# Nanobody mutations against proteasome assembly chaperone 3

The target is proteasome (prosome, macropain) assembly chaperone 3 from Petromyzontidae.

Target sequence: SPVHSMASEDAVRSRQASAVVGGVHTDAFCCAFADRVLVLVTQRPRLGLLVSLAAVDGPPGSSESPAPQGSQGIPPTCDSRVLLGKDEPMSHVCAWNVAGHVSREAGGRPVLLALSLSGDVTPELVRALRAMVDTCRVW

Starting nanobody, numbered sequentially along the chain: QVQLVESGGGLVQAEGSLRLSCLVSGDISYIYSMGWYRQAPGKQREFVARIYLDGSTDYADSVRGRFTISKDNSKKTLYLQMGSLQPEDTAVYYCRLHSRGSYWGQGTQVTVSS

A model of the two together, with the target as the first chain:
Amino acid sequence: SPVHSMASEDAVRSRQASAVVGGVHTDAFCCAFADRVLVLVTQRPRLGLLVSLAAVDGPPGSSESPAPQGSQGIPPTCDSRVLLGKDEPMSHVCAWNVAGHVSREAGGRPVLLALSLSGDVTPELVRALRAMVDTCRVW
Amino acid sequence: QVQLVESGGGLVQAEGSLRLSCLVSGDISYIYSMGWYRQAPGKQREFVARIYLDGSTDYADSVRGRFTISKDNSKKTLYLQMGSLQPEDTAVYYCRLHSRGSYWGQGTQVTVSS
């Protein structure tokens, strides 16, 4: 590429967006590193749920070696765990869906997701949050 | 305890259609996604289709446009509508529920004759 190409700087890429989702002002921020992606999605000015998601090779509780997504046979599972915040099932499933989507798009990179929601989790909310995060694509 | 029971398999002629059902029972706090997989004799189990909480779907290229995955949350049932069936679709079809681990059904045989 040219000497002045932005691709030659090794800069960390980030992007942010704001929108009304489910009648609530929502902010999204994505930051891609070589080895992981950081995603923040907030509807309230306070800490919510912090989730770490990574692909896990094989059946639950198996091998420590991660495998690429999309292999033939039994596909790999993603392991997610709550690092901070209350592990409520629907909040965790929302986080898993959003972070999993990002991880798949980012070549299987692990994702650290901060999620702060103001209301109940519905399929419609999950869909809207995934779409919003897509507008912050940096991977 | 979570259980998955597939039904709807059988013998069908080429170009025919089948609908598979997978009834989910038991306490399930975390459902990340659900899907269908298949295993033909002498081959490894392969991905067919997956549906996520938000209703979005993924399909294997070999079935895109011919198969449709759907779910009915009120009936706790996952479906696979299979159209334009070919002999190559012959396999045992398995339902998968992805939670903190994976749950699999026992499988249902689909046989497509020429």

Every structure and binding effect described here is a computational prediction rather than a measurement.

## Trial 1: L53F

With L53F in place, predicted binding is much stronger than for the starting design. Leu53, in the binder's CDR2, packs only against Val93 of the target. The pose shifts, and phenylalanine keeps that contact while reaching Met90, Val121, Thr122, Pro123 and Val126. These form a largely nonpolar patch spanning two helices and a loop, which the broad ring probably covers better than leucine can. L53F becomes the running best.

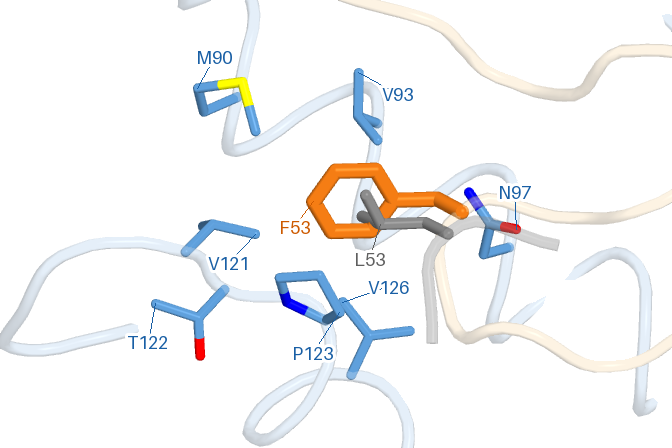
L53F, with the old side chain in gray, the new one in orange, and target residues including Met90, Val93, Pro123 and Val126 in blue. Only one of the repeated predictions is pictured each time, with dashes for its possible hydrogen bonds; the text goes by what most predictions agree on, which may be fewer bonds.

## Trial 2: S102N/Y103R

The S102N/Y103R variant shows essentially no change in predicted affinity. In CDR3, Ser102 grazes the target's Ser62, Glu64 and Ser65, and Tyr103 lies against Glu64. Neither replacement makes a steady contact, even though arginine could in principle pair with that glutamate. As the pose shifts, the binder's Tyr30 trades target Val93 for Met90. The original CDR3 contacts seem to contribute little, and the running best stays.

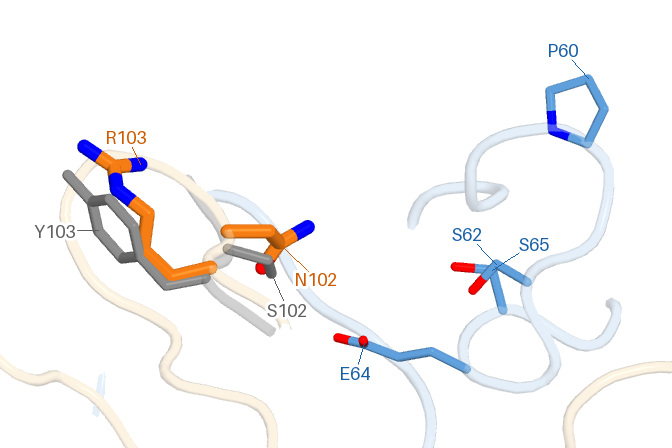
S102N/Y103R near target Pro60, Ser62, Glu64 and Ser65.

## Trial 3: S102E

S102E is predicted to bind about as well as the running best. Glutamate gives up the serine's glancing contacts with target Ser62, Glu64 and Ser65 and finds no lasting partner. Like the asparagine result, this suggests a position at the margin of the interface. The mutation is not kept.

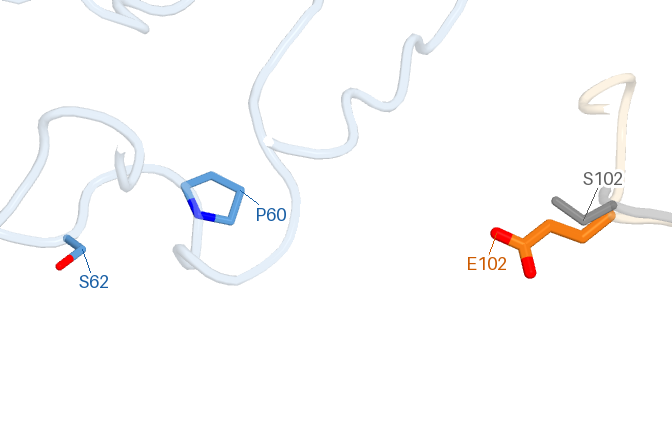
S102E beside target Pro60 and Ser62.

## Trial 4: H98E

When H98E is present, the binder's predicted hold on the target tightens. His98, in CDR3, packs against the target's helical Trp96. In a shifted pose, glutamate instead lies against Thr77, on a target strand, and hydrogen-bonds to both its side chain and its backbone. A carboxylate is a good acceptor for hydroxyl and amide donors, which plausibly explains the gain. The running best is now L53F/H98E.

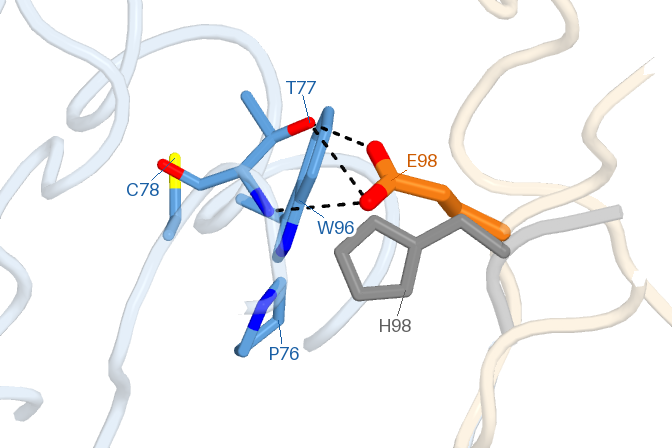
H98E with target Pro76, Thr77, Cys78 and Trp96.

## Trial 5: D54L

The sequence containing D54L is predicted to bind far more loosely. Asp54, in CDR2, sits against the target helix carrying Val126, Arg127 and Arg130. It forms a salt bridge with Arg130 and a hydrogen bond from its own backbone to Arg127. The leucine variant cannot be placed with confidence, so its contacts are unknown. Removing a negative charge beside two arginines is a likely cause, and Asp54 stays.

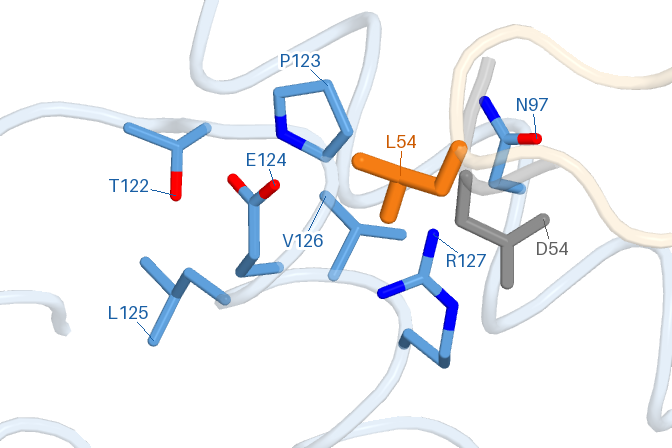
D54L laid onto the earlier design's pose, near target Pro123, Val126 and Arg127.

## Trial 6: Y30L/D58L

Modelling Y30L/D58L suggests that binding is severely impaired. In CDR1, Leu30 rests on target Pro89, just as the tyrosine does. In CDR2, Asp58 only brushes target Arg104, and after a shift in pose Leu58 only brushes Ile74. These small differences do not explain so large a loss, and neither mutation can be blamed separately. Both are dropped.

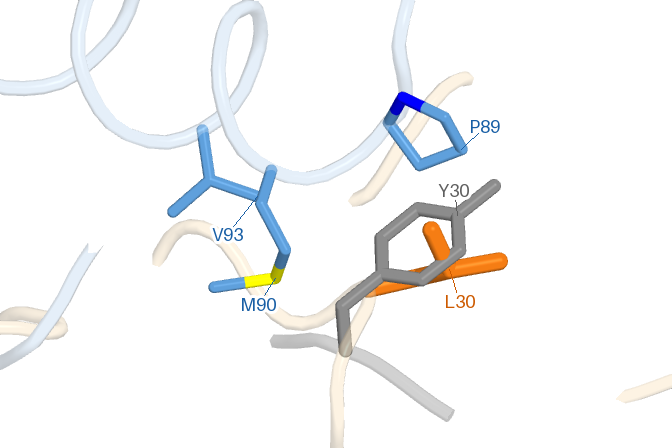
Y30L beside target Pro89, Met90 and Val93.

## Trial 7: Y32T

With Y32T, predicted binding is much weaker than for the running best. Tyr32, in CDR1, packs on the target's Val93 and Trp96, about a turn apart on one helix. Threonine touches the same two residues, so the identity of the partners does not account for the result. My inference is that a short, branched side chain covers much less of this surface than an aromatic ring. Tyr32 is retained.

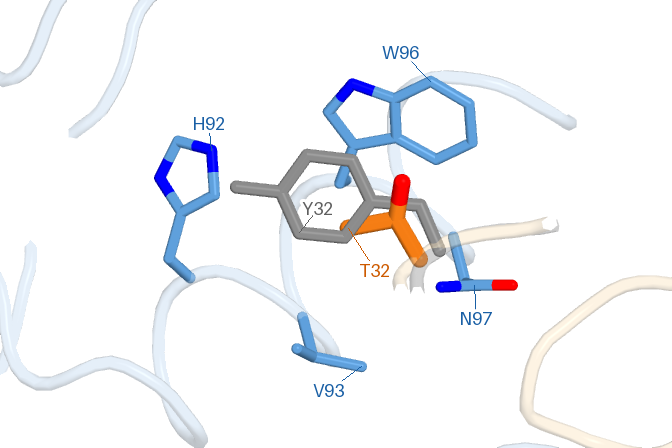
Y32T against target His92, Val93, Trp96 and Asn97.

## Trial 8: R50K

The R50K variant leaves computed affinity about where it was. Arg50, in CDR2, makes only marginal contact with target Thr77, and in the shifted pose lysine makes similarly marginal contact with Pro76. The positive charge is conserved and there is little interaction to lose, so the running best is unchanged.

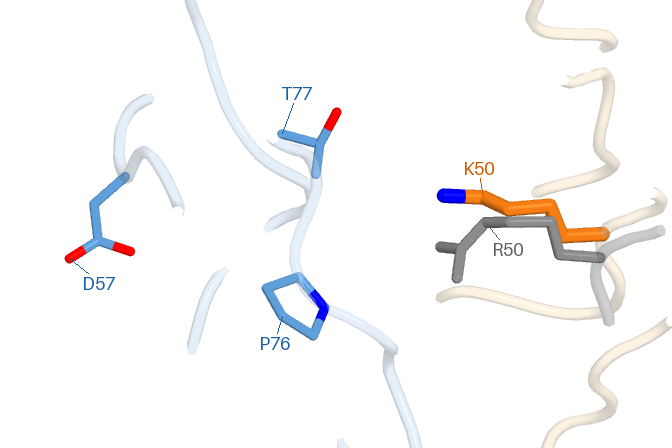
R50K near target Asp57, Pro76 and Thr77.

## Trial 9: I28T/S33A

For I28T/S33A, the prediction is an improved binder. Both positions are in CDR1. Residue 28 has no steady target contact as either isoleucine or threonine, while residue 33 packs on target Trp96 as either serine or alanine.

The new contacts come from their neighbours. As the pose shifts, the binder's Ser29 packs on target Pro89, and Tyr30 hydrogen-bonds to the side chain and backbone of target Asp87, bonds also seen in the starting design. Alanine may suit the tryptophan's nonpolar face, or the pair may help CDR1 settle, but the two mutations are not tested apart. Both join L53F and H98E in the running best.

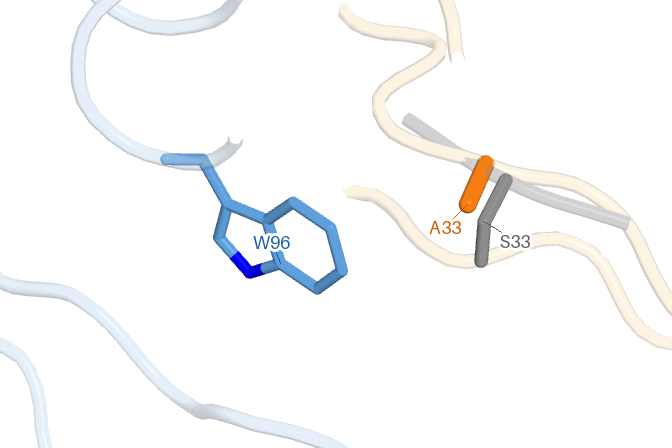
S33A beside target Trp96.

## Trial 10: F53H

Once F53H is introduced, the binder's hold is expected to loosen greatly. Phe53 packs against the target's Met90, Val93, Thr122, Pro123 and Val126, whereas the histidine variant yields no reliable pose. Imidazole is aromatic, but it is smaller and much more polar, and its nitrogens are probably costly to bury in this patch. Phe53 stays.

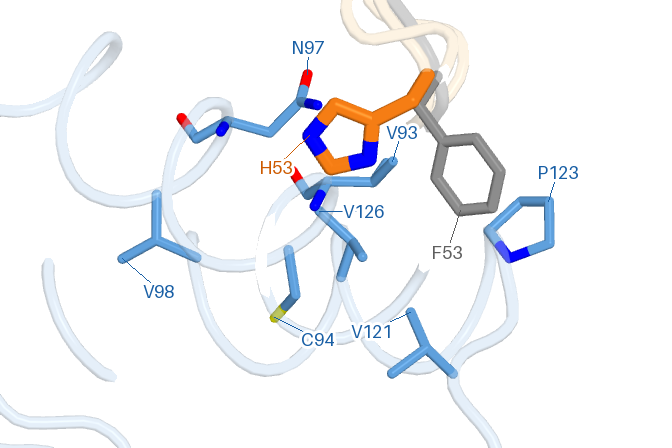
F53H laid onto the earlier design's pose, among target residues including Val93, Val121, Pro123 and Val126.

## Trial 11: F53Y

The sequence containing F53Y is predicted to bind about as tightly as the running best. Tyrosine keeps the phenylalanine's packing partners and adds a hydrogen bond to the backbone of target Val121. The pose shifts, bringing the binder's Tyr30 onto Met90 and its Arg45 onto Ile74. However, Ser29 leaves Pro89 and Tyr30 loses its bonds to Asp87.

These gains and losses may cancel. The patch appears to accept a hydroxyl as long as the six-membered ring is there, but with no clear advantage, Phe53 remains.

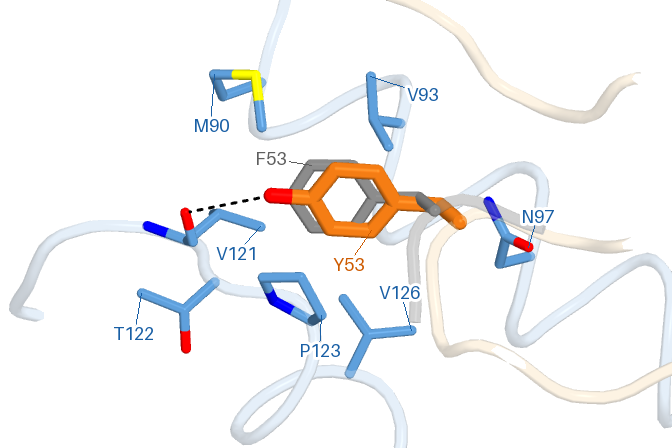
F53Y with target residues including Met90, Val93, Val121, Pro123 and Val126.

## Trial 12: F53L/E98G

In the model, F53L/E98G appears to impair binding severely. It removes the ring from the target's nonpolar patch, along with the side chain of Glu98, which in the running best hydrogen-bonds to target Thr77 and packs on Trp96. No dependable pose emerges. Earlier trials favor both of the residues being replaced, so each mutation may contribute, though their shares cannot be separated. Neither is kept.

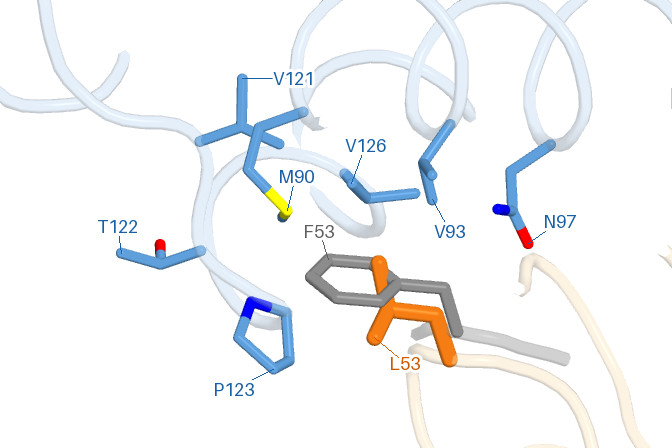
F53L among target residues including Met90, Val93, Pro123 and Val126.

## Trial 13: D54T

With D54T, predicted binding is weaker than for the running best. Threonine preserves the packing on target Val126 and Arg127 and the backbone hydrogen bond to Arg127, but loses contact with Pro123 and Arg130, including the salt bridge.

The pose shifts, and the binder's Ser29 and Tyr30 lose their Pro89 contact and Asp87 hydrogen bonds, respectively. New contacts evidently fail to compensate: binder Arg45 packs on target Ile74, Arg50 forms a salt bridge with target Asp57, and Arg96 hydrogen-bonds to the backbone of target Pro75. A small polar residue seems less disruptive here than leucine, but both results point to the value of the charge. Asp54 is retained.

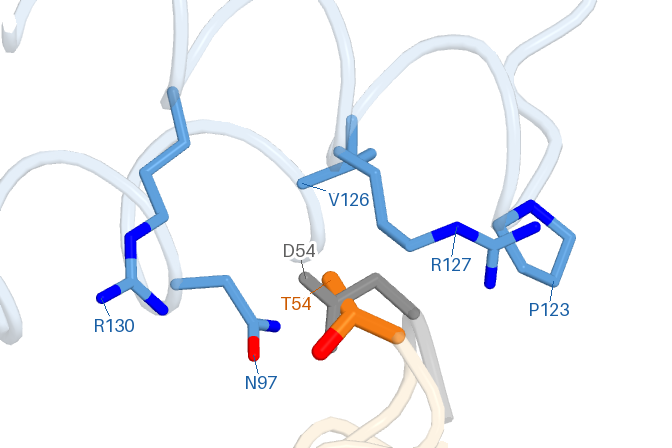
D54T beside target Pro123, Val126, Arg127 and Arg130.

## Trial 14: Y32G

The Y32G variant suffers a large loss in predicted affinity. In the running best, Tyr32 packs on target His92, Val93 and Trp96 and hydrogen-bonds to His92, while its backbone bonds to Asn97. Glycine keeps only the backbone bond. The binder's Tyr30 also loses its hydrogen bond to the Asp87 side chain and its packing on Glu88. Taken with the threonine result, this suggests that the helix face needs a large side chain, and Tyr32 stays.

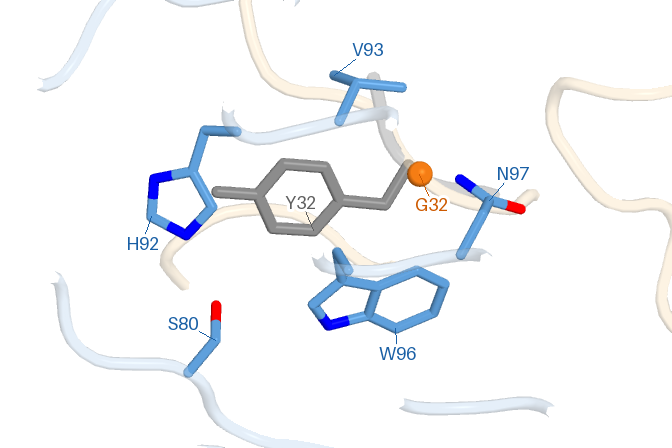
Y32G with target residues including His92, Val93, Trp96 and Asn97.

## Trial 15: E98H

E98H, which restores the starting residue, gives a poorer binder by prediction. Histidine still packs on target Trp96 but lacks the glutamate's hydrogen bond to Thr77. In CDR1, Tyr30 loses its bond to the target's Asp87 side chain and Tyr32 its bond to His92. The preference for glutamate therefore holds in both directions, with the Thr77 bond as the likely common factor. Glu98 remains.

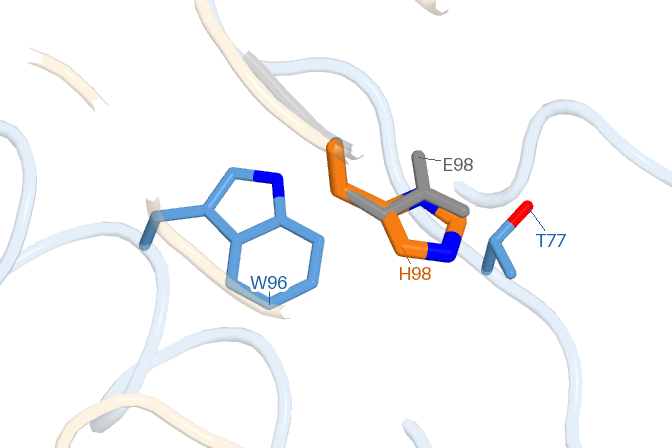
E98H with target Thr77 and Trp96.

## Trial 16: F53T

If F53T is present, the modelled hold on the target loosens sharply. Of the phenylalanine's partners, threonine reaches only target Val93. The pose shifts, and the binder's Tyr30 comes away from target Glu88. Threonine is probably too short and too polar to cover the patch, and the mutation is not kept.

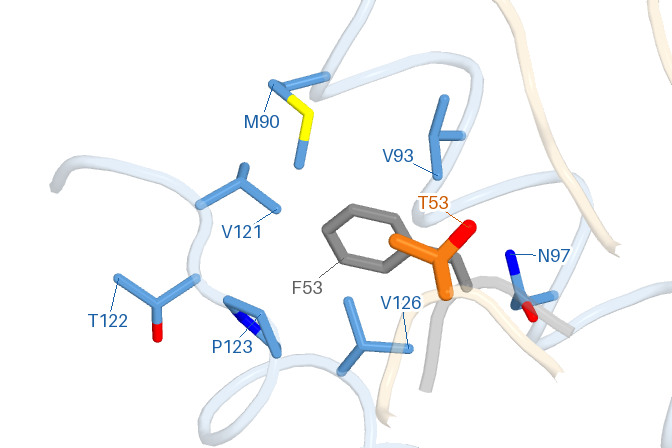
F53T among target residues including Met90, Val93, Pro123 and Val126.

## The final design: I28T/S33A/L53F/H98E

The overall best is the design from trial 9. It is predicted to bind far better than the starting nanobody, and its interface is modelled with confidence.

Final sequence: QVQLVESGGGLVQAEGSLRLSCLVSGDTSYIYAMGWYRQAPGKQREFVARIYFDGSTDYADSVRGRFTISKDNSKKTLYLQMGSLQPEDTAVYYCRLESRGSYWGQGTQVTVSS

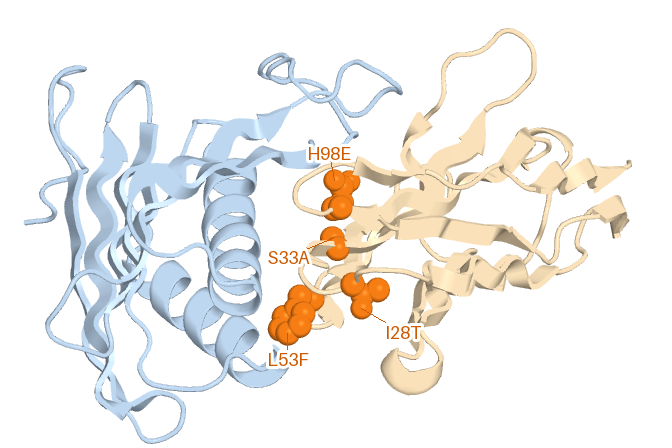
The whole final complex, with the target in pale blue, the binder in pale orange, and the side chains that differ from the start as orange spheres.

## What this target wants from a binder

The predictions favor a large, mostly nonpolar aromatic ring at binder position 53, covering the target's Met90, Val93, Pro123 and Val126. Phenylalanine and tyrosine do about equally well, while leucine, histidine and threonine fall far short. At position 32 they favor tyrosine, lying along the target helix that carries His92, Val93 and Trp96.

Around this packing, they favor two acidic binder residues: Asp54, paired with target Arg130, and Glu98, accepting a hydrogen bond from target Thr77. Thr28 and Ala33 are supported only as a pair. Tyr30 reaches target Asp87 in the final model, while Tyr52 contacts Trp96 and Arg104 and Ser56 bonds to Arg130, but none of these is tested alone.

The changes tried at binder positions 50, 102 and 103 make little predicted difference. The ones to avoid are shrinking the rings at 32 or 53, removing the carboxylates at 54 or 98, and combining Y30L with D58L.